The target was a tail protein from Deferrisoma camini, or possibly one domain of it, and the binder was a nanobody of 116 residues. The binding site combined a stretch of strand with neighbouring loops.

Target sequence: MPDFKELGDITVQPGDLTVPYTFGLPACSSAIANDGSIPYGTTISSVVVTAEKADGTVATGLVASSSVASNVVTVNLTYPSTGDGTYHLEFVCTLNTGAKIEFDFNRVKVRDR

Starting nanobody: QVQLQESGGGLVQPGGSLRLSCAASGDVSSIKKYGWYRQSPGKQRELVATIYSNGMLTHVYSVKGRFTISRENAKNAWYLQMNSLKPEDTGVYYCHALSRSGVHSWGQGTQVTVSS

The two are predicted to dock like this:
């Protein structure tokens, strides 16, 4: 099974301090399972996390920092200068083989309430 | 028990576009992962793009900006829009579904050939 939990919407409000969120990126459980997107036997060497608004415009300030351990990415989110709206997170993973895989999470809701 | 049928493959010149479709039937309400994989001659099948039921999307980075996976919310189909096709995209493309119970389903494959 992929490590994706059933994530609901993530909500970010004005005035919040930076808040960590964790994302379990799905790794294959065996060489033939195809139950994830990260190939069996590979590891994530690095992740770059970026954001954009759902309308495709540049997001500023939503992602304060990020880190990865194993297949779990921690993203520190804060209220973005680009204001309320729906935001998409992009996780560009570089694997130990040099290959790159992107994961996109499109359910970040930024709003005043 | 999900049955998958691909369509939309073909021969196309470099820079061209194709749209692959996967139609699913059977017990489709249990699918949690909707995907496209490809296999070039002499190589192993590789991930191209996936939609997870929780809204997470994935794709191999080499197709970023060129391929878009999408799913109709009415649910029995998903698509791979392939733009700016290159010869290295040549291969057999398979749609894939994974159920919540862990059952994998694969289509029969559709050939995509990119050559001048």
């Amino acid at each position: 099974m992929p490590d994706f939990k059933e994530l609901g919407d993530i909500t970010v409000q004005p005035g919040d301090l930076t808040v960590p969120y964790t994302f379990g990126l799905p790794a294959c459980s065996s060489a033939i399972a195809n139950d994830g997107s990260i190939p069996y036997g590979t590891t994530i060497s690095s992740v770059v996390v970026t954001a954009e608004k759902a309308d495709g415009t540049v997001a500023t300030g939503l992602v304060a920092s990020s880190s990865v351990a194993s297949n779990v990415v921690t993203v520190n989110l804060t209220y973005p200068s680009t204001g309320d709206g729906t935001y998409h997170l992009e996780f560009v993973c570089t694997l130990n083989t040099g290959a790159k895989i992107e994961f996109d999470f499109n359910r970040v809701k930024v709003r005043d309430r | 028990q999900v049955q998958l049928q691909e369509s939309g493959g073909g021969l196309v010149q470099p820079g061209g576009s194709l749209r692959l479709s996967c139609a699913a039937s059977g017990d489709v309400s249990s699918i949690k992962k909707y995907g496209w994989y490809r296999q070039s001659p002499g190589k192993q099948r590789e991930l191209v793009a996936t939609i997870y039921s929780n809204g997470m999307l994935t794709h191999v980075y080499s197709v970023k900006g060129r391929f878009t996976i999408s799913r109709e919310n009415a649910k029995n189909a998903w698509y791979l829009q392939m733009n700016s096709l290159k010869p290295e995209d040549t291969g057999v493309y398979y749609c894939h579904a994974l159920s919540r119970s862990g059952v994998h389903s694969w289509g029969q494959g559709t050939q995509v050939t990119v050559s001048s």

Residues are numbered sequentially along each chain, with no antibody numbering scheme. The target's strand from Lys100 to Phe105 ran alongside the nanobody's CDR2. Target residues Phe4 to Leu7 and Pro26 lay near the tip of CDR2, and the target loop from Ile32 to Ser37 faced CDR3 and parts of CDR1 and CDR2.

Every structure and every effect on binding described here was computed, and none was measured. All mutations were in the nanobody, and each mutant was made from and compared with the template, the best design up to that point.

## Mutant 1: positions 54 and 57

The first mutant was p.Asn54Arg/p.Leu57Phe, in CDR2. Asn54 had packed against target Phe4 and hydrogen-bonded with Lys5 and Arg107, while Leu57 had paired backbones with target Asp104. The mutant was predicted to bind more loosely than the template. No reliable pose emerged. An arginine near the target's Lys5 and Arg107 may have been repelled, but the two mutations could not be judged separately.

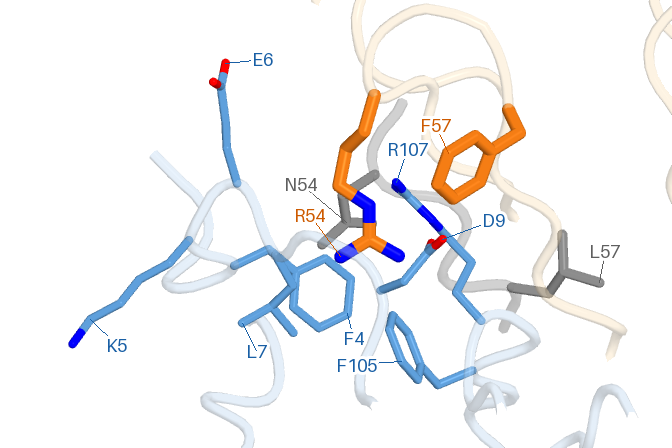
The p.Asn54Arg/p.Leu57Phe mutant is laid onto the template's pose near target Phe4, Lys5 and Arg107, with old side chains gray, new ones orange and target residues blue. In every panel, a dashed line is a polar contact in that particular model; the text counts only contacts that most of the models share.

## Mutant 2: position 55

In p.Gly55Pro, proline replaced a CDR2 glycine that had only grazed target Asp104, Asn106 and Arg107. Predicted affinity slipped. The complex could not be modelled with confidence, perhaps because proline restricted the backbone at this turn.

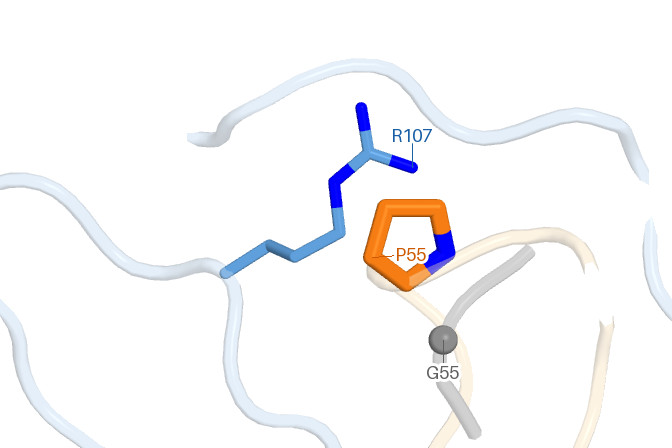
The p.Gly55Pro mutant is laid onto the template's pose beside target Arg107.

## Mutant 3: position 104

Next came p.His104Gln, in CDR3. The histidine had hydrogen-bonded to the backbone of target Ala33 and rested against Asn34 and Asp35. The result was a large predicted gain in affinity, and this mutant became the template. Glutamine kept the Ala33 bond and added bonds to Asn34 and the Ile32 backbone, while nanobody Met56 gained contact with target Pro26. A flexible amide probably matched the loop's polar groups better than a rigid ring.

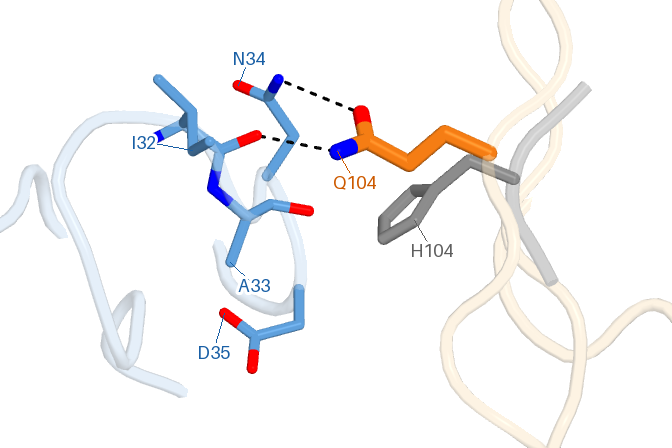
The p.His104Gln mutation is shown with target Ile32, Ala33, Asn34 and Asp35.

## Mutant 4: position 57

The mutation p.Leu57Gly removed the side chain from a CDR2 residue whose backbone paired with target Asp104. Modelled binding worsened sharply. The pairing survived, but nanobody Asn54 lost its packing on target Phe4, and Gln104 lost its bond to target Ala33. Glycine, a poor strand former, may have loosened this segment and shifted the binder.

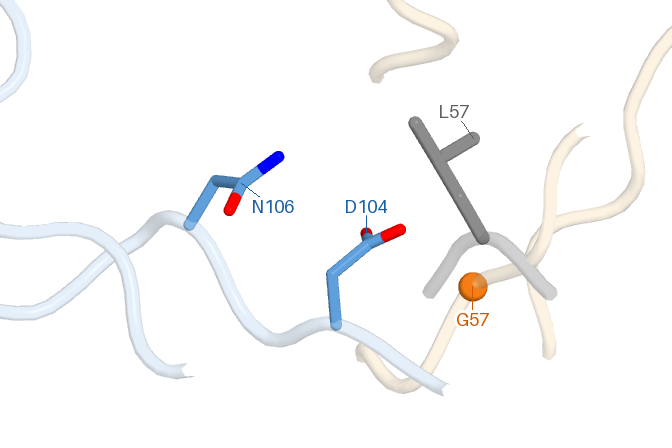
The p.Leu57Gly mutation is shown with target Asp104 and Asn106.

## Mutant 5: position 52

In p.Tyr52Pro, the CDR2 residue replaced had packed against target Met1, Phe4 and Pro26 and hydrogen-bonded to Ser37. Affinity was expected to fall steeply. No dependable pose was found. Proline removed the aromatic surface and may also have distorted CDR2.

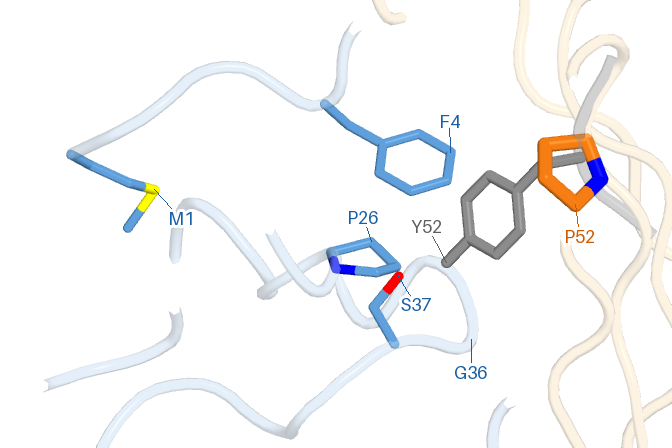
The p.Tyr52Pro mutation is shown with target Met1, Phe4, Pro26 and Ser37.

## Mutant 6: position 52

The mutation p.Tyr52Phe took only the hydroxyl from the same tyrosine, the partner of target Ser37. In the model, binding appeared unaffected, and the template was retained. Phenylalanine packed against target Pro26 and Gly36 without the Ser37 bonds. The ring therefore seemed to matter more than its hydroxyl.

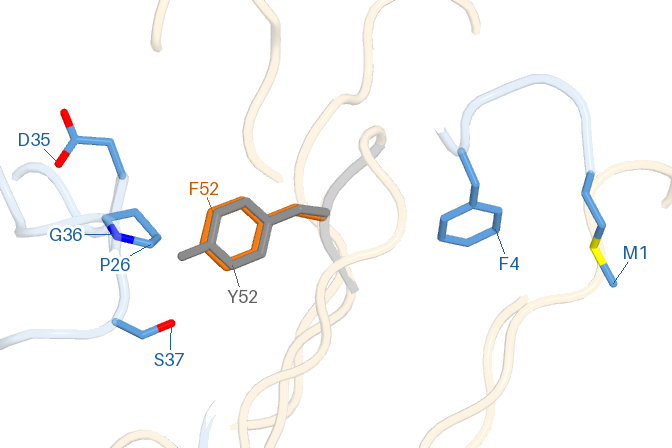
The p.Tyr52Phe mutation is shown with target Phe4, Pro26, Gly36 and Ser37.

## Mutant 7: position 96

In CDR3, p.His96Thr altered a residue that had just brushed target Asn34. The mutant was predicted to bind far more loosely than the template. Threonine made no lasting contact, and nanobody Gln104 lost its bonds to the backbone of target Ile32 and Ala33. His96 may thus have helped to position the glutamine.

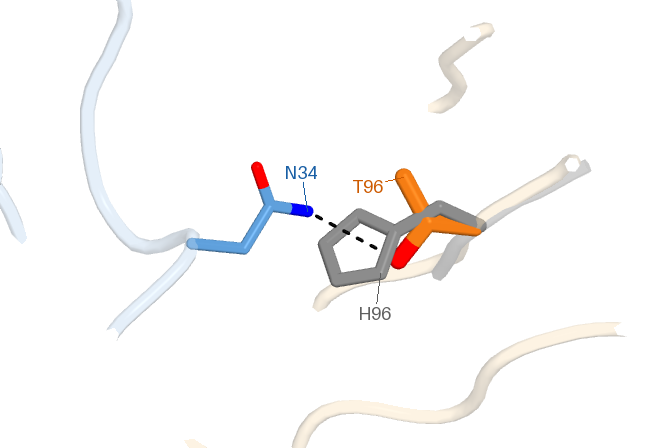
The p.His96Thr mutation is shown with target Asn34.

## Mutant 8: position 55

With p.Gly55Asn, an amide was added at a CDR2 position that had no stable target contact in this template. Predicted affinity was preserved, and the template stood. Asparagine only skimmed target Asn106. Unlike proline, it readily adopts the turn conformations typical of glycine, which may explain the tolerance.

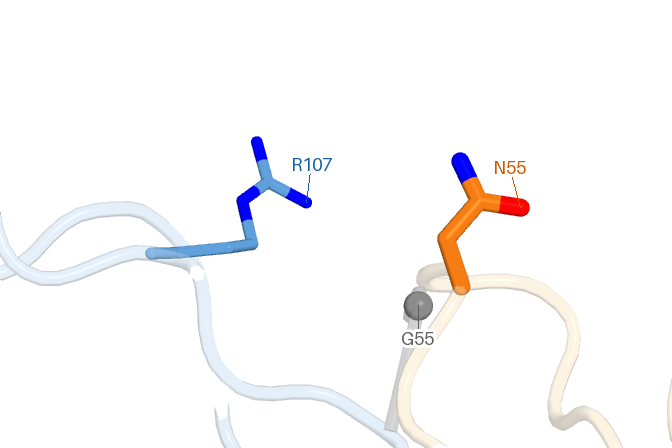
The p.Gly55Asn mutation is shown with target Arg107.

## Mutant 9: position 50

The mutation p.Thr50Lys lengthened a CDR2 residue that had lightly touched target Ser37. A large loss of affinity was predicted. The binder found no convincing pose, probably because a long, charged side chain could not be accommodated near target Ser37 and Phe103.

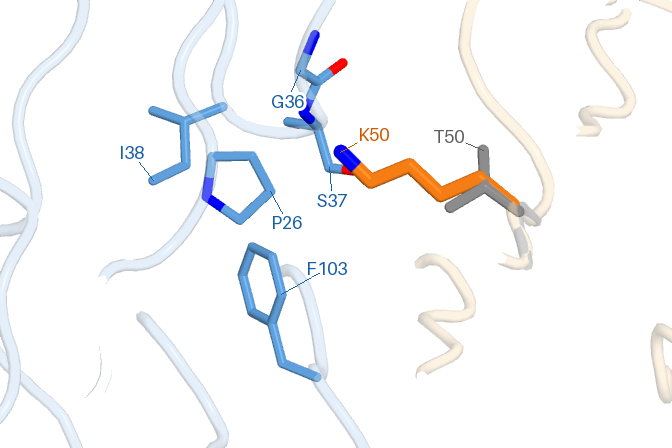
The p.Thr50Lys mutant is laid onto the template's pose near target Pro26, Ser37, Ile38 and Phe103.

## Mutant 10: positions 57 and 58

The pair p.Leu57Lys/p.Thr58Ala changed neighbours in CDR2. Leu57 had paired with the backbone of target Asp104, while Thr58 had hydrogen-bonded to target Ser37 and packed against it and Phe103. Computed binding improved, and both mutations entered the template. Lys57 kept the pairing and Ala58 kept only the Phe103 contact, while nanobody Asn54 left target Phe4. Lysine might have suited the acidic strand, but no salt bridge appeared. The contacts did not explain the gain, and neither mutation could be credited alone.

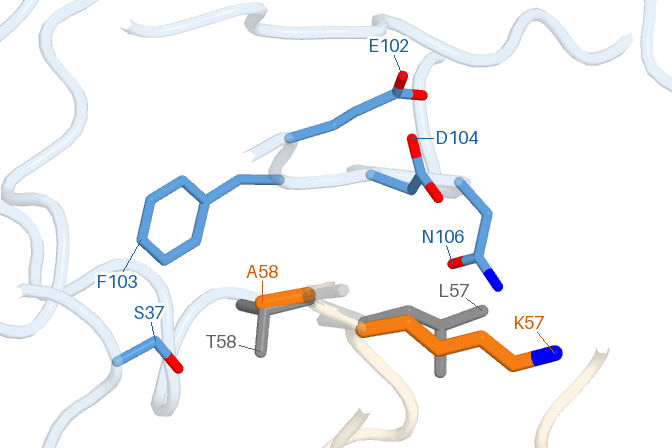
The p.Leu57Lys/p.Thr58Ala mutations are shown with target Ser37, Glu102, Phe103 and Asp104.

## Mutant 11: position 98

In p.Leu98Arg, a positive charge replaced a CDR3 leucine that had lain against target Asp35. Affinity was expected to decrease. Arginine packed on target Asn34 and Asp35 but formed no salt bridge. Although CDR2 gained some contacts, nanobody Lys33 lost its packing on target Gly36, and Tyr52 lost its bond to the target's Ser37 backbone. The longer side chain may have disturbed the fit of this loop.

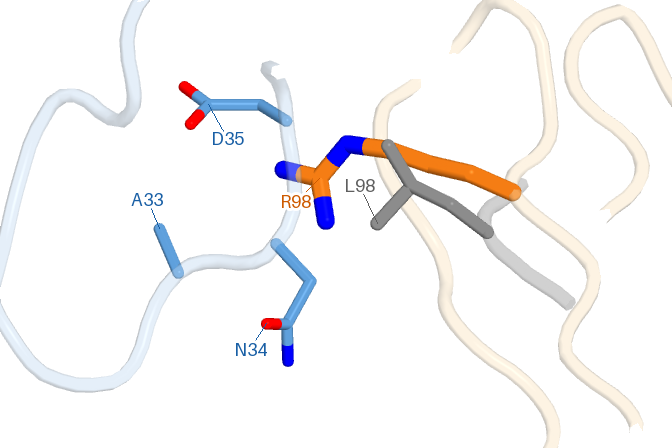
The p.Leu98Arg mutation is shown with target Ala33, Asn34 and Asp35.

## Mutant 12: positions 33 and 54

The mutant p.Lys33Ser/p.Asn54Tyr spanned CDR1 and CDR2. Lys33 had bonded to the backbone of target Asn34 and packed on Asp35 and Gly36. Asn54 had bonded to the backbone of target Phe4, Lys5 and Leu7. Modelled binding appeared unchanged, and neither mutation was kept. Ser33 lost steady contact, and Tyr54 merely packed on target Phe4. Nanobody Gly55 newly paired with target Asn106 and Met56 reached target Leu25, which perhaps offset the lost bonds.

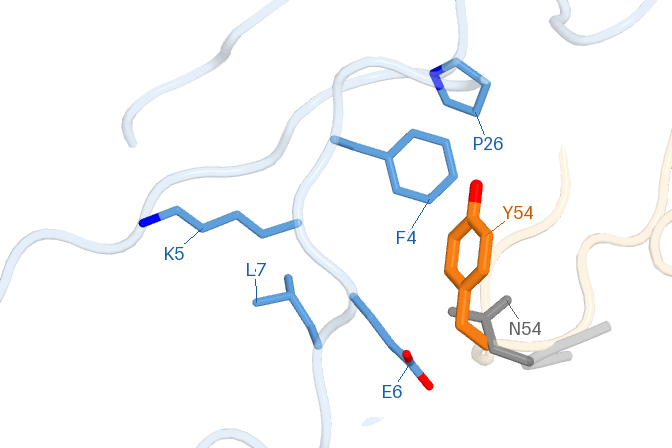
The p.Asn54Tyr mutation is shown with target Phe4, Lys5, Leu7 and Pro26.

## Mutant 13: position 54

The mutation p.Asn54Thr replaced the same backbone-binding asparagine on its own. The mutant was predicted to be on a par with the template, which was retained. Threonine packed against target Lys5, Glu6 and Leu7 without hydrogen bonds, suggesting that close packing could substitute for them.

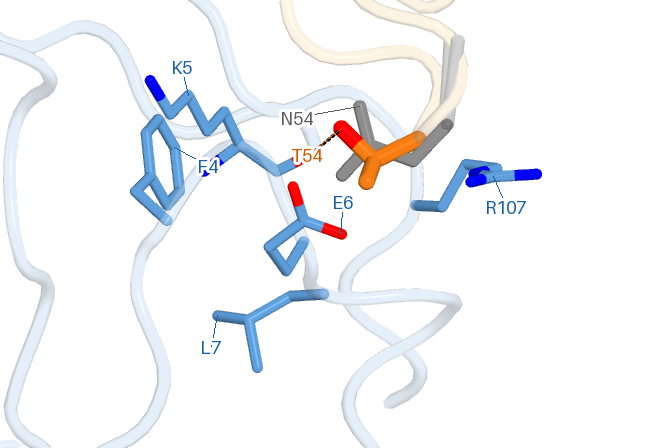
The p.Asn54Thr mutation is shown with target Phe4, Lys5, Glu6 and Leu7.

## Mutant 14: position 53

In p.Ser53Gly, the CDR2 serine removed had made no persistent contact with the target. Predicted affinity climbed, and this mutant became the template. Glycine made no contact either, and nanobody Lys33 lost its packing on target Gly36. Contacts offered no explanation, although added backbone freedom may have helped the CDR2 turn to settle.

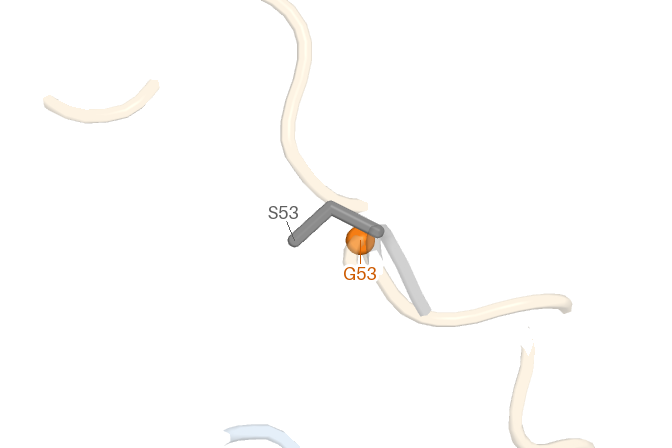
The p.Ser53Gly mutation is shown with no target residue close enough to be drawn.

## Mutant 15: positions 54 and 96

The mutant p.Asn54Tyr/p.His96Tyr replaced the asparagine bonded to target Phe4, Lys5 and Leu7 and the histidine beside target Asn34. A loss of affinity was predicted. Tyr96 packed on Asn34 and bonded to its backbone, but Tyr54 made only glancing contacts, and other contacts of CDR1 and CDR2 were rearranged. Since Tyr54 had been tolerated in a different combination, the loss could not be assigned to either mutation.

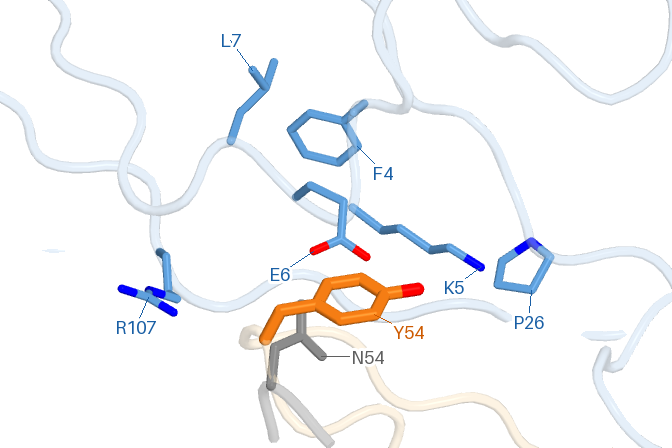
The p.Asn54Tyr mutation is shown with target Phe4, Lys5, Pro26 and Arg107.

## Mutant 16: position 56

With p.Met56Asn, a short polar residue replaced a CDR2 methionine that had packed against target Phe4, Phe105, Asn106 and Arg107. Computed binding worsened. Asparagine still touched both phenylalanines and bonded to the Phe4 backbone, but it did not reach Asn106 or Arg107. Nanobody Tyr52 also lost its bond to the target's Ser37 backbone. The amide was probably a poorer fit for this largely nonpolar patch.

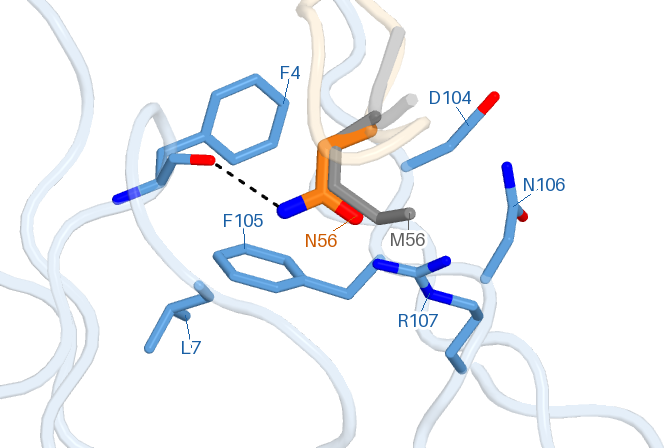
The p.Met56Asn mutation is shown with target Phe4, Phe105, Asn106 and Arg107.

## Mutant 17: positions 56 and 59

The pair p.Met56Tyr/p.His59Asn changed that methionine and a CDR2 histidine that had packed on target Glu102 and paired with its backbone. Affinity was expected to decrease greatly. Tyr56 packed only on target Phe4 and Phe105. Asn59 kept the pairing and traded its packing for another hydrogen bond to Glu102. Nanobody Tyr52 and Asn54 lost packing on target Lys5, and Asn54 lost its bond to target Leu7, suggesting that the CDR2 tip had shifted.

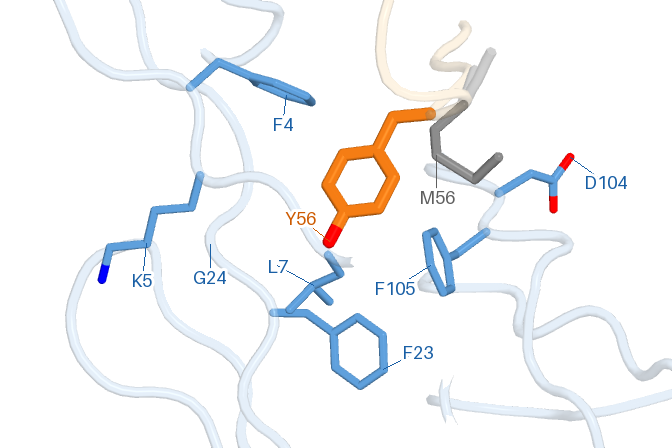
The p.Met56Tyr mutation is shown with target Phe4, Lys5, Leu7 and Phe105.

## Mutant 18: position 56

The mutation p.Met56Tyr was also made alone, replacing the methionine that lay against target Phe4 and Phe105. In the model, binding appeared diminished. Tyrosine packed on target Phe4, Leu7, Phe105 and Arg107 and bonded to the backbone of Leu7 and Gly8, but nanobody Asn54 lost its own Leu7 bond. The rigid ring may have fitted less well than a pliable methionine. The loss was smaller than in the double mutant, implying that p.His59Asn had added a cost there.

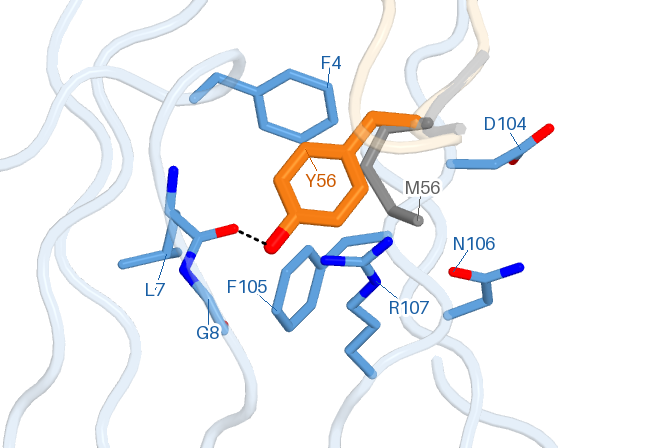
The p.Met56Tyr mutation is shown with target Phe4, Leu7, Gly8 and Phe105.

## The final design

The best design was mutant 14, which carried p.Ser53Gly/p.Leu57Lys/p.Thr58Ala/p.His104Gln. It was predicted to bind far better than the starting nanobody, and its interface was modelled with confidence.

Final nanobody: QVQLQESGGGLVQPGGSLRLSCAASGDVSSIKKYGWYRQSPGKQRELVATIYGNGMKAHVYSVKGRFTISRENAKNAWYLQMNSLKPEDTGVYYCHALSRSGVQSWGQGTQVTVSS

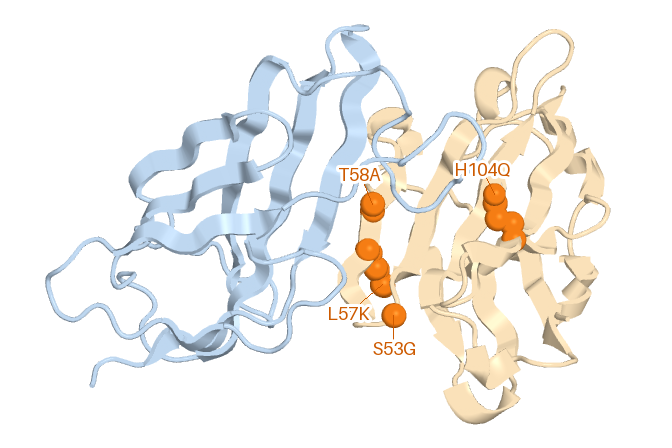
The whole final complex is shown with the target pale blue, the nanobody pale orange and the side chains that differ from the start as orange spheres.

## What the predictions favored

Along the target's strand, the predictions favored a binder that paired backbones, through nanobody Lys57, His59 and Tyr61, with target Asp104, Glu102 and Lys100. Lys57 was favored together with Ala58, which lay against target Phe103. Nanobody Lys64 formed salt bridges with target Glu90 and Glu102, although it and Tyr61 were never varied.

Near target Phe4, Pro26 and Phe105, the preferred binder offered an aromatic ring at position 52 and a flexible, nonpolar methionine at 56. Glycine was favored at 53, while 54 accepted asparagine or threonine and 55 accepted glycine or asparagine. At the target loop from Ile32 to Asp35, the clearest gain came from glutamine at nanobody position 104, with His96 and Leu98 retained.

The predictions argued against proline at binder positions 52 and 55, glycine at 57, threonine at 96, asparagine or tyrosine at 56, and long cationic side chains at 50 and 98. Added hydrogen bonds did not by themselves bring a predicted gain, and several of the losses came with disturbed contacts elsewhere in the interface.